Designing a nanobody against a bacterial esterase

The target is a bacterial esterase: MGMRREFHRMYSPAVGRDMDFLVFGHYGAPVIAFPSGGGHFYDFENNGMIAAVGHLIEAGKIKVYCPDGLDHESWLNDGLDVHWRGVRHNAYEDFILYDLVRWIRDDCHDHSLRVALTGCSLGAYHAANMALKYPHVFHYSLCMSGRYDLGAIVGGGSGSMEFYFNNPLAYMYNVHGTELDHIRYNTHVALVCGQGAWEGKCLNETHRLADILRDKGISHERDIWGHDVEHHWYWWRQQIAFHLGKTFG

The starting binder is this nanobody, numbered sequentially along its chain: QVQLQESGGGLVQPGGSLRLSCSASGSLSSLFLVGWYRQALGKQRELVANIARDGNTNYIDSVKGRFTISRDNAKNMVYLQMNSLKPEDTAVYFCNAAKLISPYTLRYKSYWGQGTQVTVSS

Folding the sequences together gives this model.
């Protein structure tokens, strides 16, 4: 394995501590790959996702950046009121948007560079949510077997502003006019899901988000795989290779 | 930069009704989300209802069927009609709004009123 692989640690003022990430590749379109729910900066690699797109990385088509997650301090923190989970999640978004994207732009020597997002399960939630919220930064989002209903993710609804503005199944209905035009013109959301074991909730929520994107005229793809395709890294390896190869290959 | 002012609170008997009003500076149609929160003594502030620019409404379960949120864009007013009031509705009620900070992102700034007391005396 001769591709560039680097470990980095940077301080995040918003999160209030050092955040770890891995970098793969020497040239190409930058891609942030979120870990799955509760995961860490090493999980994408350890589950073979980097190897699955290694041909694109070595050919200089993409560079992949795998940040640590914050889910156990945020949406998955059962010991924290949902409002405060949202405050922690927003700190994570600030790390991604202001610290990591800046680092990526310096690494690629292009301070105006736009970045692709990808992830599986809760990682797909992060990829979709951030692409819809920040379309002038995140121009493409590959979301595999995602969860998009924040109420289901946290085990109940909340009225906090932080919950609302991170629930795409709610806030997207309220997007129109200039804000909608910016999403329409600047980002593409690819939604992928199987129909097999452990995909039921993700499939439902994938259809619900895709229906909203269709009704709002937002550039998107709805790629539903077969009934044998399960909520598992085996299938996600094939899906990421197919979709990133199609878009960046 | 958005100023919110509540009115209409007071003392009411159980089973009674009150209508809360919230006036907003500037255009109500520029506010992405407007709503009512309440905070009972010794408790955390909780959502009661909100209404989006598109007219879509949300309510917490404990007030569904009893409370109605509405908006009047011509008057820059948001209302909370509270019927069948119960002692557990006793709280300070706050008007709240979110305004997007730019047209390029869904980042927002949150604004709060000073609150109006609602007391349901049994």
């Amino acid at each position: 394995m001769g591709m560039r692989r680097e470990f980095h640690r940077m301080y995040s003022p918003a999160v209030g501590r050092d955040m770890d990430f891995l970098v793969f590749g020497h040239y190409g379109a930058p891609v942030i790959a979120f870990p799955s729910g509760g995961g860490h900066f090493y999980d994408f690699e350890n589950n073979g996702m980097i190897a699955a797109v290694g041909h694109l990385i070595e050919a200089g088509k993409i560079k992949v950046y795998c940040p640590d997650g914050l889910d156990h301090e945020s949406w998955l923190n059962d010991g924290l009121d949902v409002h405060w989970r949202g405050v922690r999640h927003n700190a994570y978004e600030d790390f991604i948007l202001y610290d990591l994207v800046r680092w990526i732009r310096d690494d690629c020597h292009d301070h105006s560079l736009r970045v692709a997002l990808t992830g599986c399960s809760l990682g797909a939630y992060h990829a979709a949510n951030m692409a819809l919220k920040y379309p002038h930064v995140f121009h493409y989002s590959l979301c595999m077997s995602g969860r998009y209903d924040l109420g289901a993710i946290v085990g109940g609804g909340s009225g906090s502003m932080e919950f609302y503005f991170n629930n795409p199944l709610a806030y997207m209905y309220n997007v129109h006019g200039t804000e909608l035009d910016h999403i329409r013109y600047n980002t593409h959301v690819a939604l992928v899901c199987g129909q097999g074991a452990w995909e039921g909730k993700c499939l439902n929520e994938t259809h619900r988000l895709a229906d909203i994107l269709r009704d709002k005229g937002i550039s998107h793809e709805r790629d539903i795989w077969g009934h044998d395709v399960e909520h598992h890294w085996y299938w996600w390896r094939q899906q990421i290779a197919f979709h990133l190869g199609k878009t960046f290959g | 930069q958005v100023q919110l002012q509540e009115s209409g609170g007071g003392l009411v008997q159980p089973g009674g009704s009150l209508r809360l009003s919230c006036s907003a500076s500037g255009s109500l149609s520029s506010l992405f989300l407007v709503g009512w929160y309440r905070q009972a003594l010794g408790k955390q502030r909780e959502l009661v209802a909100n209404i989006a620019r598109d007219g879509n409404t949300n309510y917490i379960d404990s007030v569904k069927g009893r409370f109605t949120i509405s908006r009047d864009n011509a008057k820059n007013m948001v209302y909370l009609q509270m019927n069948s009031l119960k002692p557990e509705d006793t709280a300070v009620y706050f008007c709240n709004a979110a305004k997007l900070i730019s047209p390029y992102t869904l980042r927002y700034k949150s604004y709060w009123g000073q609150g109006t007391q609602v007391t349901v005396s049994s």

Every structure and every effect on binding described here is a computed best guess, and none has been measured.

The first design combines three substitutions. Should the binder carry Phe32Trp, Tyr104Asp and Tyr108Asn, its predicted affinity falls. In CDR1, Trp32 reaches the target's Glu179 but lets go of its Tyr164. In CDR3, Asp104 keeps the backbone hydrogen bond to target His136, while Asn108 touches only Phe165 where tyrosine covers both Met161 and Phe165 of the target. A small polar side chain is probably a poor cover for that greasy patch, though the three effects cannot be separated. The starting nanobody remains the incumbent, the best design so far and the one the next is built on.

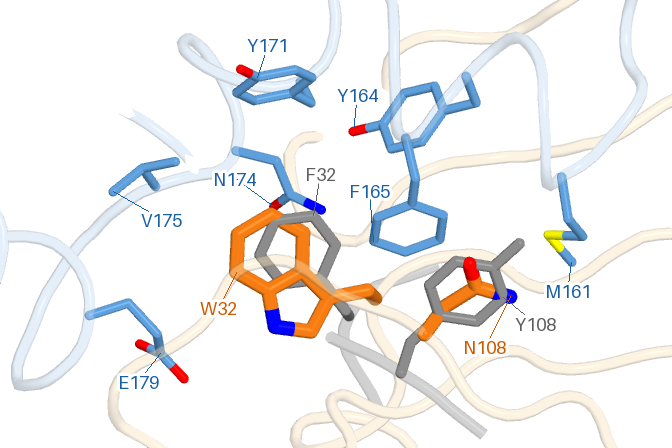
Phe32Trp and Tyr108Asn near target Met161, Tyr164, Phe165 and Glu179, with old side chains in gray, new ones in orange and target residues in blue. In every panel, a dashed line is a polar contact in that particular model; the discussion ignores those that don't recur across predictions.

For Leu33Tyr, Asp54Asn and Ala98Leu together, the predicted effect on binding is strongly unfavorable. In the incumbent, Leu33 and Ala98 sit against the target patch formed by Met161, Tyr164 and Phe165, and the backbone of Asp54 in CDR2 hydrogen bonds to target Asn174. The variant cannot be placed reliably on the esterase, so its contacts are unknown. Crowding by two enlarged side chains is one possible cause.

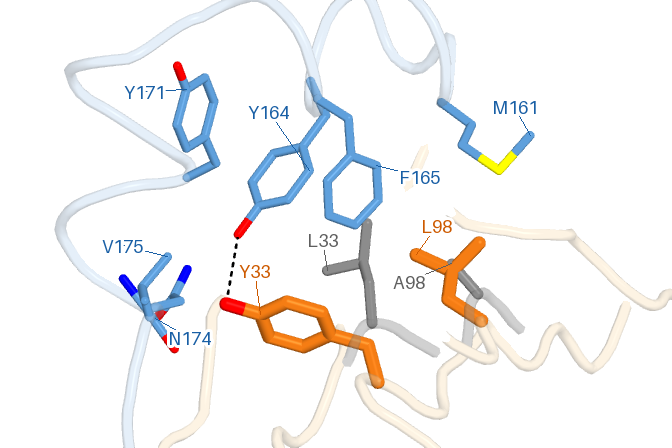
Leu33Tyr and Ala98Leu with target Met161, Tyr164 and Phe165.

Swapping in Leu100Phe and Tyr108Leu is expected to leave the nanobody a far weaker binder. Both CDR3 positions touch target Phe165 in the incumbent, with Leu100 also meeting the target's Glu179 and Tyr108 its Met161. No trustworthy complex emerges for the variant. Both replacements are hydrophobic, which suggests that this surface cares about shape as well as greasiness.

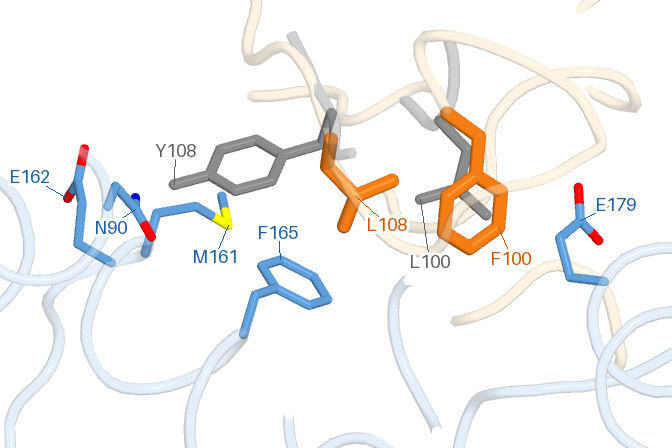
Leu100Phe and Tyr108Leu with target Met161, Phe165 and Glu179.

Modelled engagement of the target by the Arg107Val variant wanes. Arg107, in CDR3, forms a salt bridge with target Asp94, hydrogen bonds to target Tyr98 and lies against that ring and the target's Tyr134. Valine keeps only the Tyr134 contact, presumably because it lacks both the reach and the charged tip. Arginine stays.

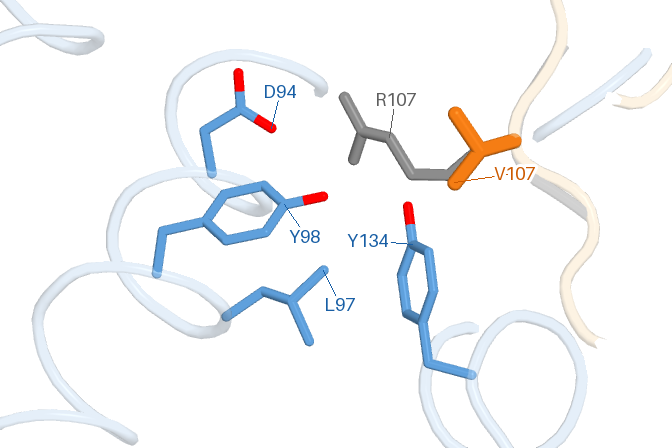
Arg107Val with target Asp94, Leu97, Tyr98 and Tyr134.

Introduce Pro103Ser and what you get is no real shift in predicted binding. Serine rests against target Thr178 just as proline does, so this part of CDR3 does not seem to depend on proline's rigid ring. A tie leaves the incumbent in place.

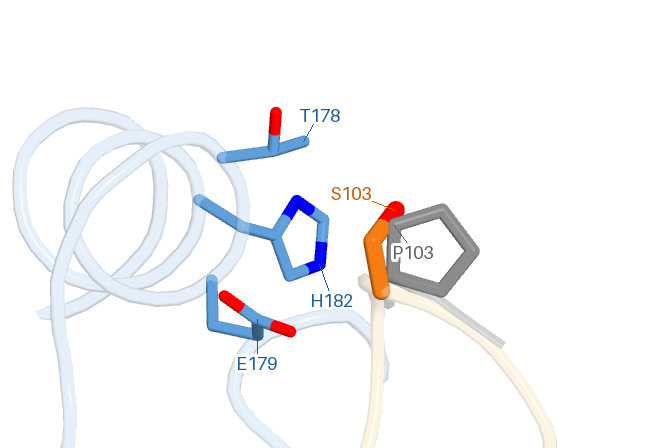
Pro103Ser with target Thr178, Glu179 and His182.

Should the binder carry Ser30Arg, Ala98Gly and Lys99Ala, its affinity is predicted to rise. Ser30 in CDR1 has no consistent partner, whereas Arg30 reaches target Glu179 and forms a salt bridge. In CDR3, Gly98 only grazes the target's Met161 and Phe165, which alanine sits against, and Ala99 brushes Phe165 where lysine makes no lasting contact.

Elsewhere, the hydrogen bond to the backbone of target Gly159 passes from the binder's Tyr37 to its Asn50, and contacts around target Asn174 rearrange. The new charge pair is an appealing explanation, but no design tests it alone. All three substitutions enter the new incumbent.

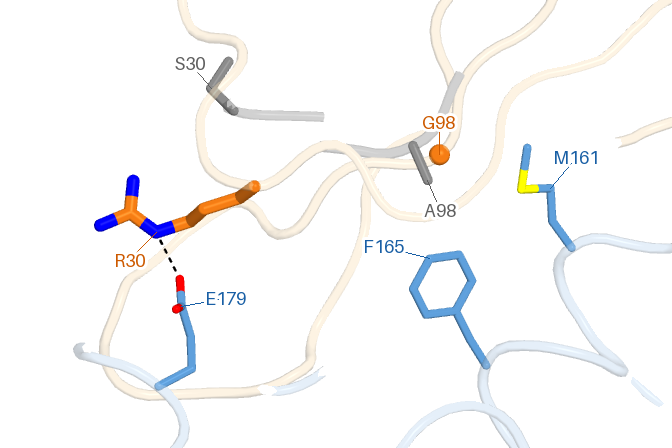
Ser30Arg and Ala98Gly with target Met161, Phe165 and Glu179.

For Arg53Leu with Thr105Ser, the computed effect on binding is favorable. Arg53 in CDR2 pairs with target Glu179 in the starting nanobody, but no longer does so in the incumbent, where Arg30 fills that role. Its charge may therefore be dispensable. Leucine stays against target Asn174, giving up a hydrogen bond to that residue's backbone and a contact with target His176. Ser105 in CDR3 keeps threonine's contact with the target's Tyr134 and drops the one with its His136. These losses do not explain the gain, and neither substitution can claim it alone. Both are carried forward.

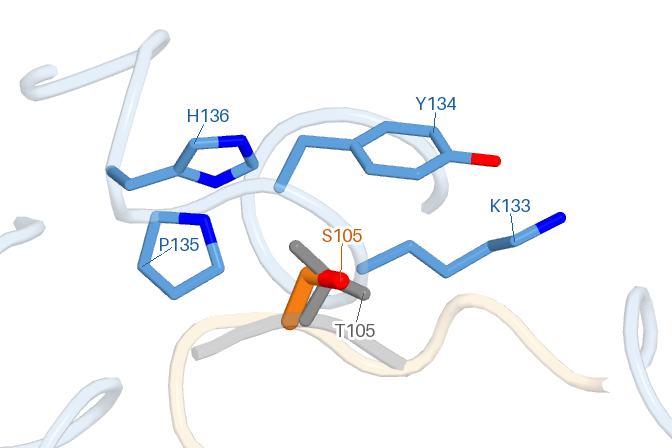
Thr105Ser with target Lys133, Tyr134, Pro135 and His136.

Swapping in Ser110Ala is predicted to leave the nanobody about as good a binder as before. Either side chain at this CDR3 position merely skims target Met161, so the hydroxyl appears to add little. The incumbent keeps serine.

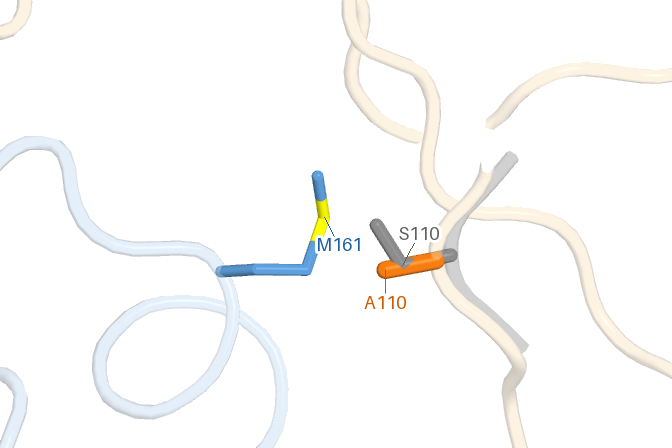
Ser110Ala with target Met161.

Computed engagement of the target by the variant with Leu33Trp, Pro103Ser and Ser105Leu drops sharply. No dependable bound arrangement is found. In the incumbent, Leu33 meets target Met161 and Tyr164, Pro103 meets target Thr178, and Ser105 meets target Tyr134. Since Pro103Ser alone is harmless in the starting nanobody, suspicion falls on the added bulk at position 33, position 105 or both.

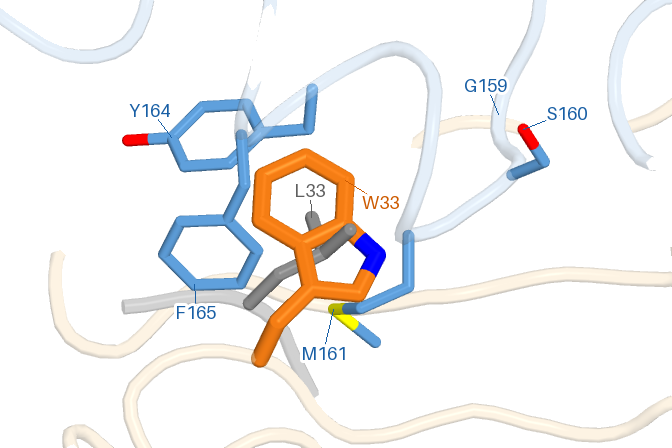
Leu33Trp with target Gly159, Met161, Tyr164 and Phe165.

Introduce Pro103Glu and predicted binding stays about level. Glutamate touches target Thr178, as proline and serine do, and its negative charge brings no evident penalty despite the target's neighboring Glu179. The position looks tolerant, and the incumbent retains proline.

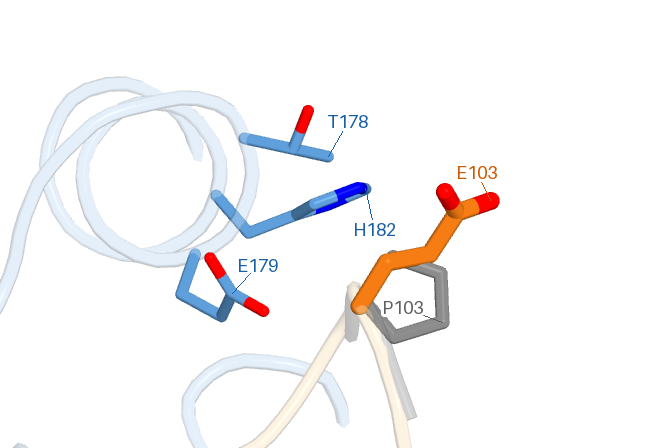
Pro103Glu with target Thr178, Glu179 and His182.

Should the binder carry Asn50His, Tyr104Leu and Arg107Val, its expected affinity falls steeply. His50 in CDR2 touches target Gly159 but lacks asparagine's hydrogen bond to that backbone. Leu104 preserves tyrosine's contacts with target His136 and His182 and adds a backbone hydrogen bond to the latter. Val107 again abandons the target's Asp94 and Tyr98 and touches only its Tyr134. That substitution is harmful alone, so it probably accounts for part of the decline, and the lost bond at position 50 may add to it.

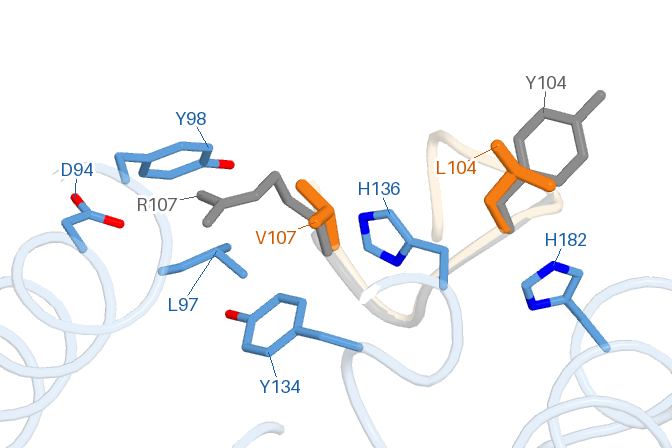
Tyr104Leu and Arg107Val with target Asp94, Tyr98, Tyr134, His136 and His182.

For Ser105Asp, the predicted effect on binding is roughly neutral. Aspartate keeps the contact with target Tyr134 and adds one with target His136. Meanwhile the binder's Arg107 loses its salt bridge to target Asp94 and its packing against target Tyr98, though the hydrogen bond to that tyrosine survives. Either the gain offsets the losses, or the salt bridge is only part of what makes arginine useful. Serine stays in the incumbent.

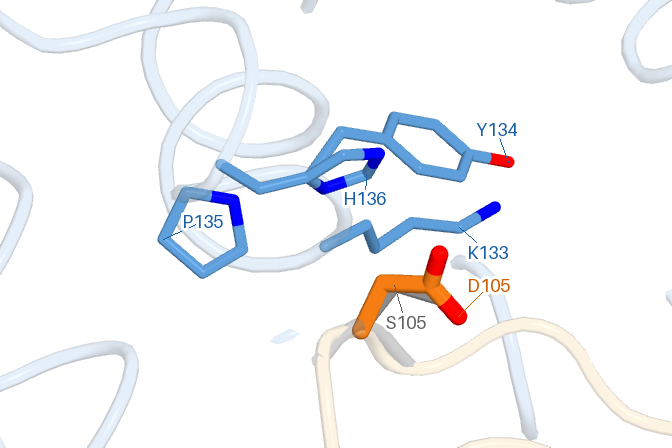
Ser105Asp with target Lys133, Tyr134, Pro135 and His136.

Swapping in Asp54Ala and Pro103His leaves a weaker predicted binder. Ala54 retains the backbone hydrogen bond to target Asn174 but no longer nestles against that residue. His103 still touches target Thr178 and gains a hydrogen bond to target Glu179. Given the tolerance seen at position 103, the trimmed side chain at 54 is the likelier cause, although histidine could also be a poor fit. An extra hydrogen bond does not guarantee a better design.

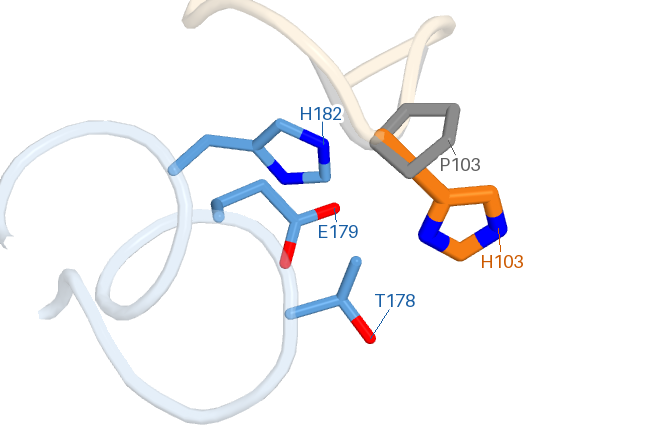
Pro103His with target Thr178, Glu179 and His182.

Modelled engagement of the target by the Ser105Arg variant weakens greatly. Arg105 keeps serine's contact with target Tyr134, adds target His136 and hydrogen bonds to target Tyr98, while the binder's Arg107 stops lying against that same ring. Two nearby positive side chains may be competing for one site, but the contacts alone do not explain so large a drop.

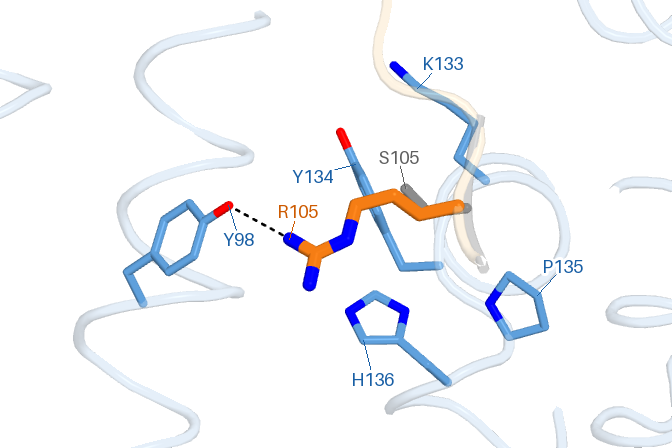
Ser105Arg with target Tyr98, Tyr134 and His136.

Introduce Phe32Leu and what you get is an improvement in predicted binding. Phenylalanine touches the target's Tyr164, Phe165, Asn174 and Val175, while leucine keeps only Phe165 and Asn174. A smaller hydrophobic side chain may let the surrounding loops settle more comfortably, which would fit the decline of the design containing Trp32, though the contacts do not establish this. Leu32 joins the incumbent.

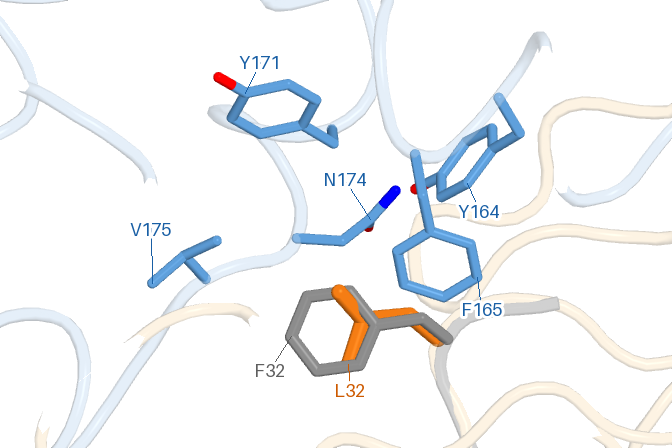
Phe32Leu with target Tyr164, Phe165, Asn174 and Val175.

The best design overall carries Ser30Arg, Phe32Leu, Arg53Leu, Ala98Gly, Lys99Ala and Thr105Ser. It is predicted to bind far better than the starting nanobody, and its interface is modelled with confidence.

Its sequence is: QVQLQESGGGLVQPGGSLRLSCSASGSLSRLLLVGWYRQALGKQRELVANIALDGNTNYIDSVKGRFTISRDNAKNMVYLQMNSLKPEDTAVYFCNAGALISPYSLRYKSYWGQGTQVTVSS

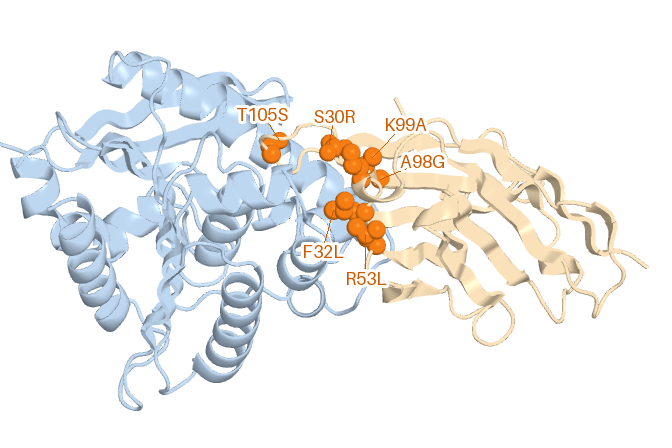
The whole final complex, with the target in pale blue, the binder in pale orange and the side chains that differ from the start as orange spheres.

Against this esterase, the predictions favor well-fitted hydrophobic cover for the target's Met161, Tyr164 and Phe165, supplied by the binder's Leu32, Leu33, Ala52 and Tyr108. They also favor an arginine at binder position 107 to reach target Asp94 and Tyr98, and the best designs have another at 30 to pair with target Glu179.

Around these, the favored interface has Asn50 bonding to the backbone of target Gly159, Leu53 and Asp54 against target Asn174, Leu100 against target Glu179, and Tyr104 against target His136 and His182. The binder's Leu106, never varied, pairs backbones with target Lys133 and lays its side chain against the target's Tyr171, Val175 and Ile183. There is some freedom at binder position 103 for serine or glutamate, at 105 for aspartate and at 110 for alanine.

The predictions argue against shortening Arg107 to valine and against arginine at 105, where short polar side chains fare best. Less certainly, because these substitutions come only in groups, they disfavor extra bulk at binder positions 32, 33, 98 and 100, and the loss of Asn50, Asp54 or Tyr108.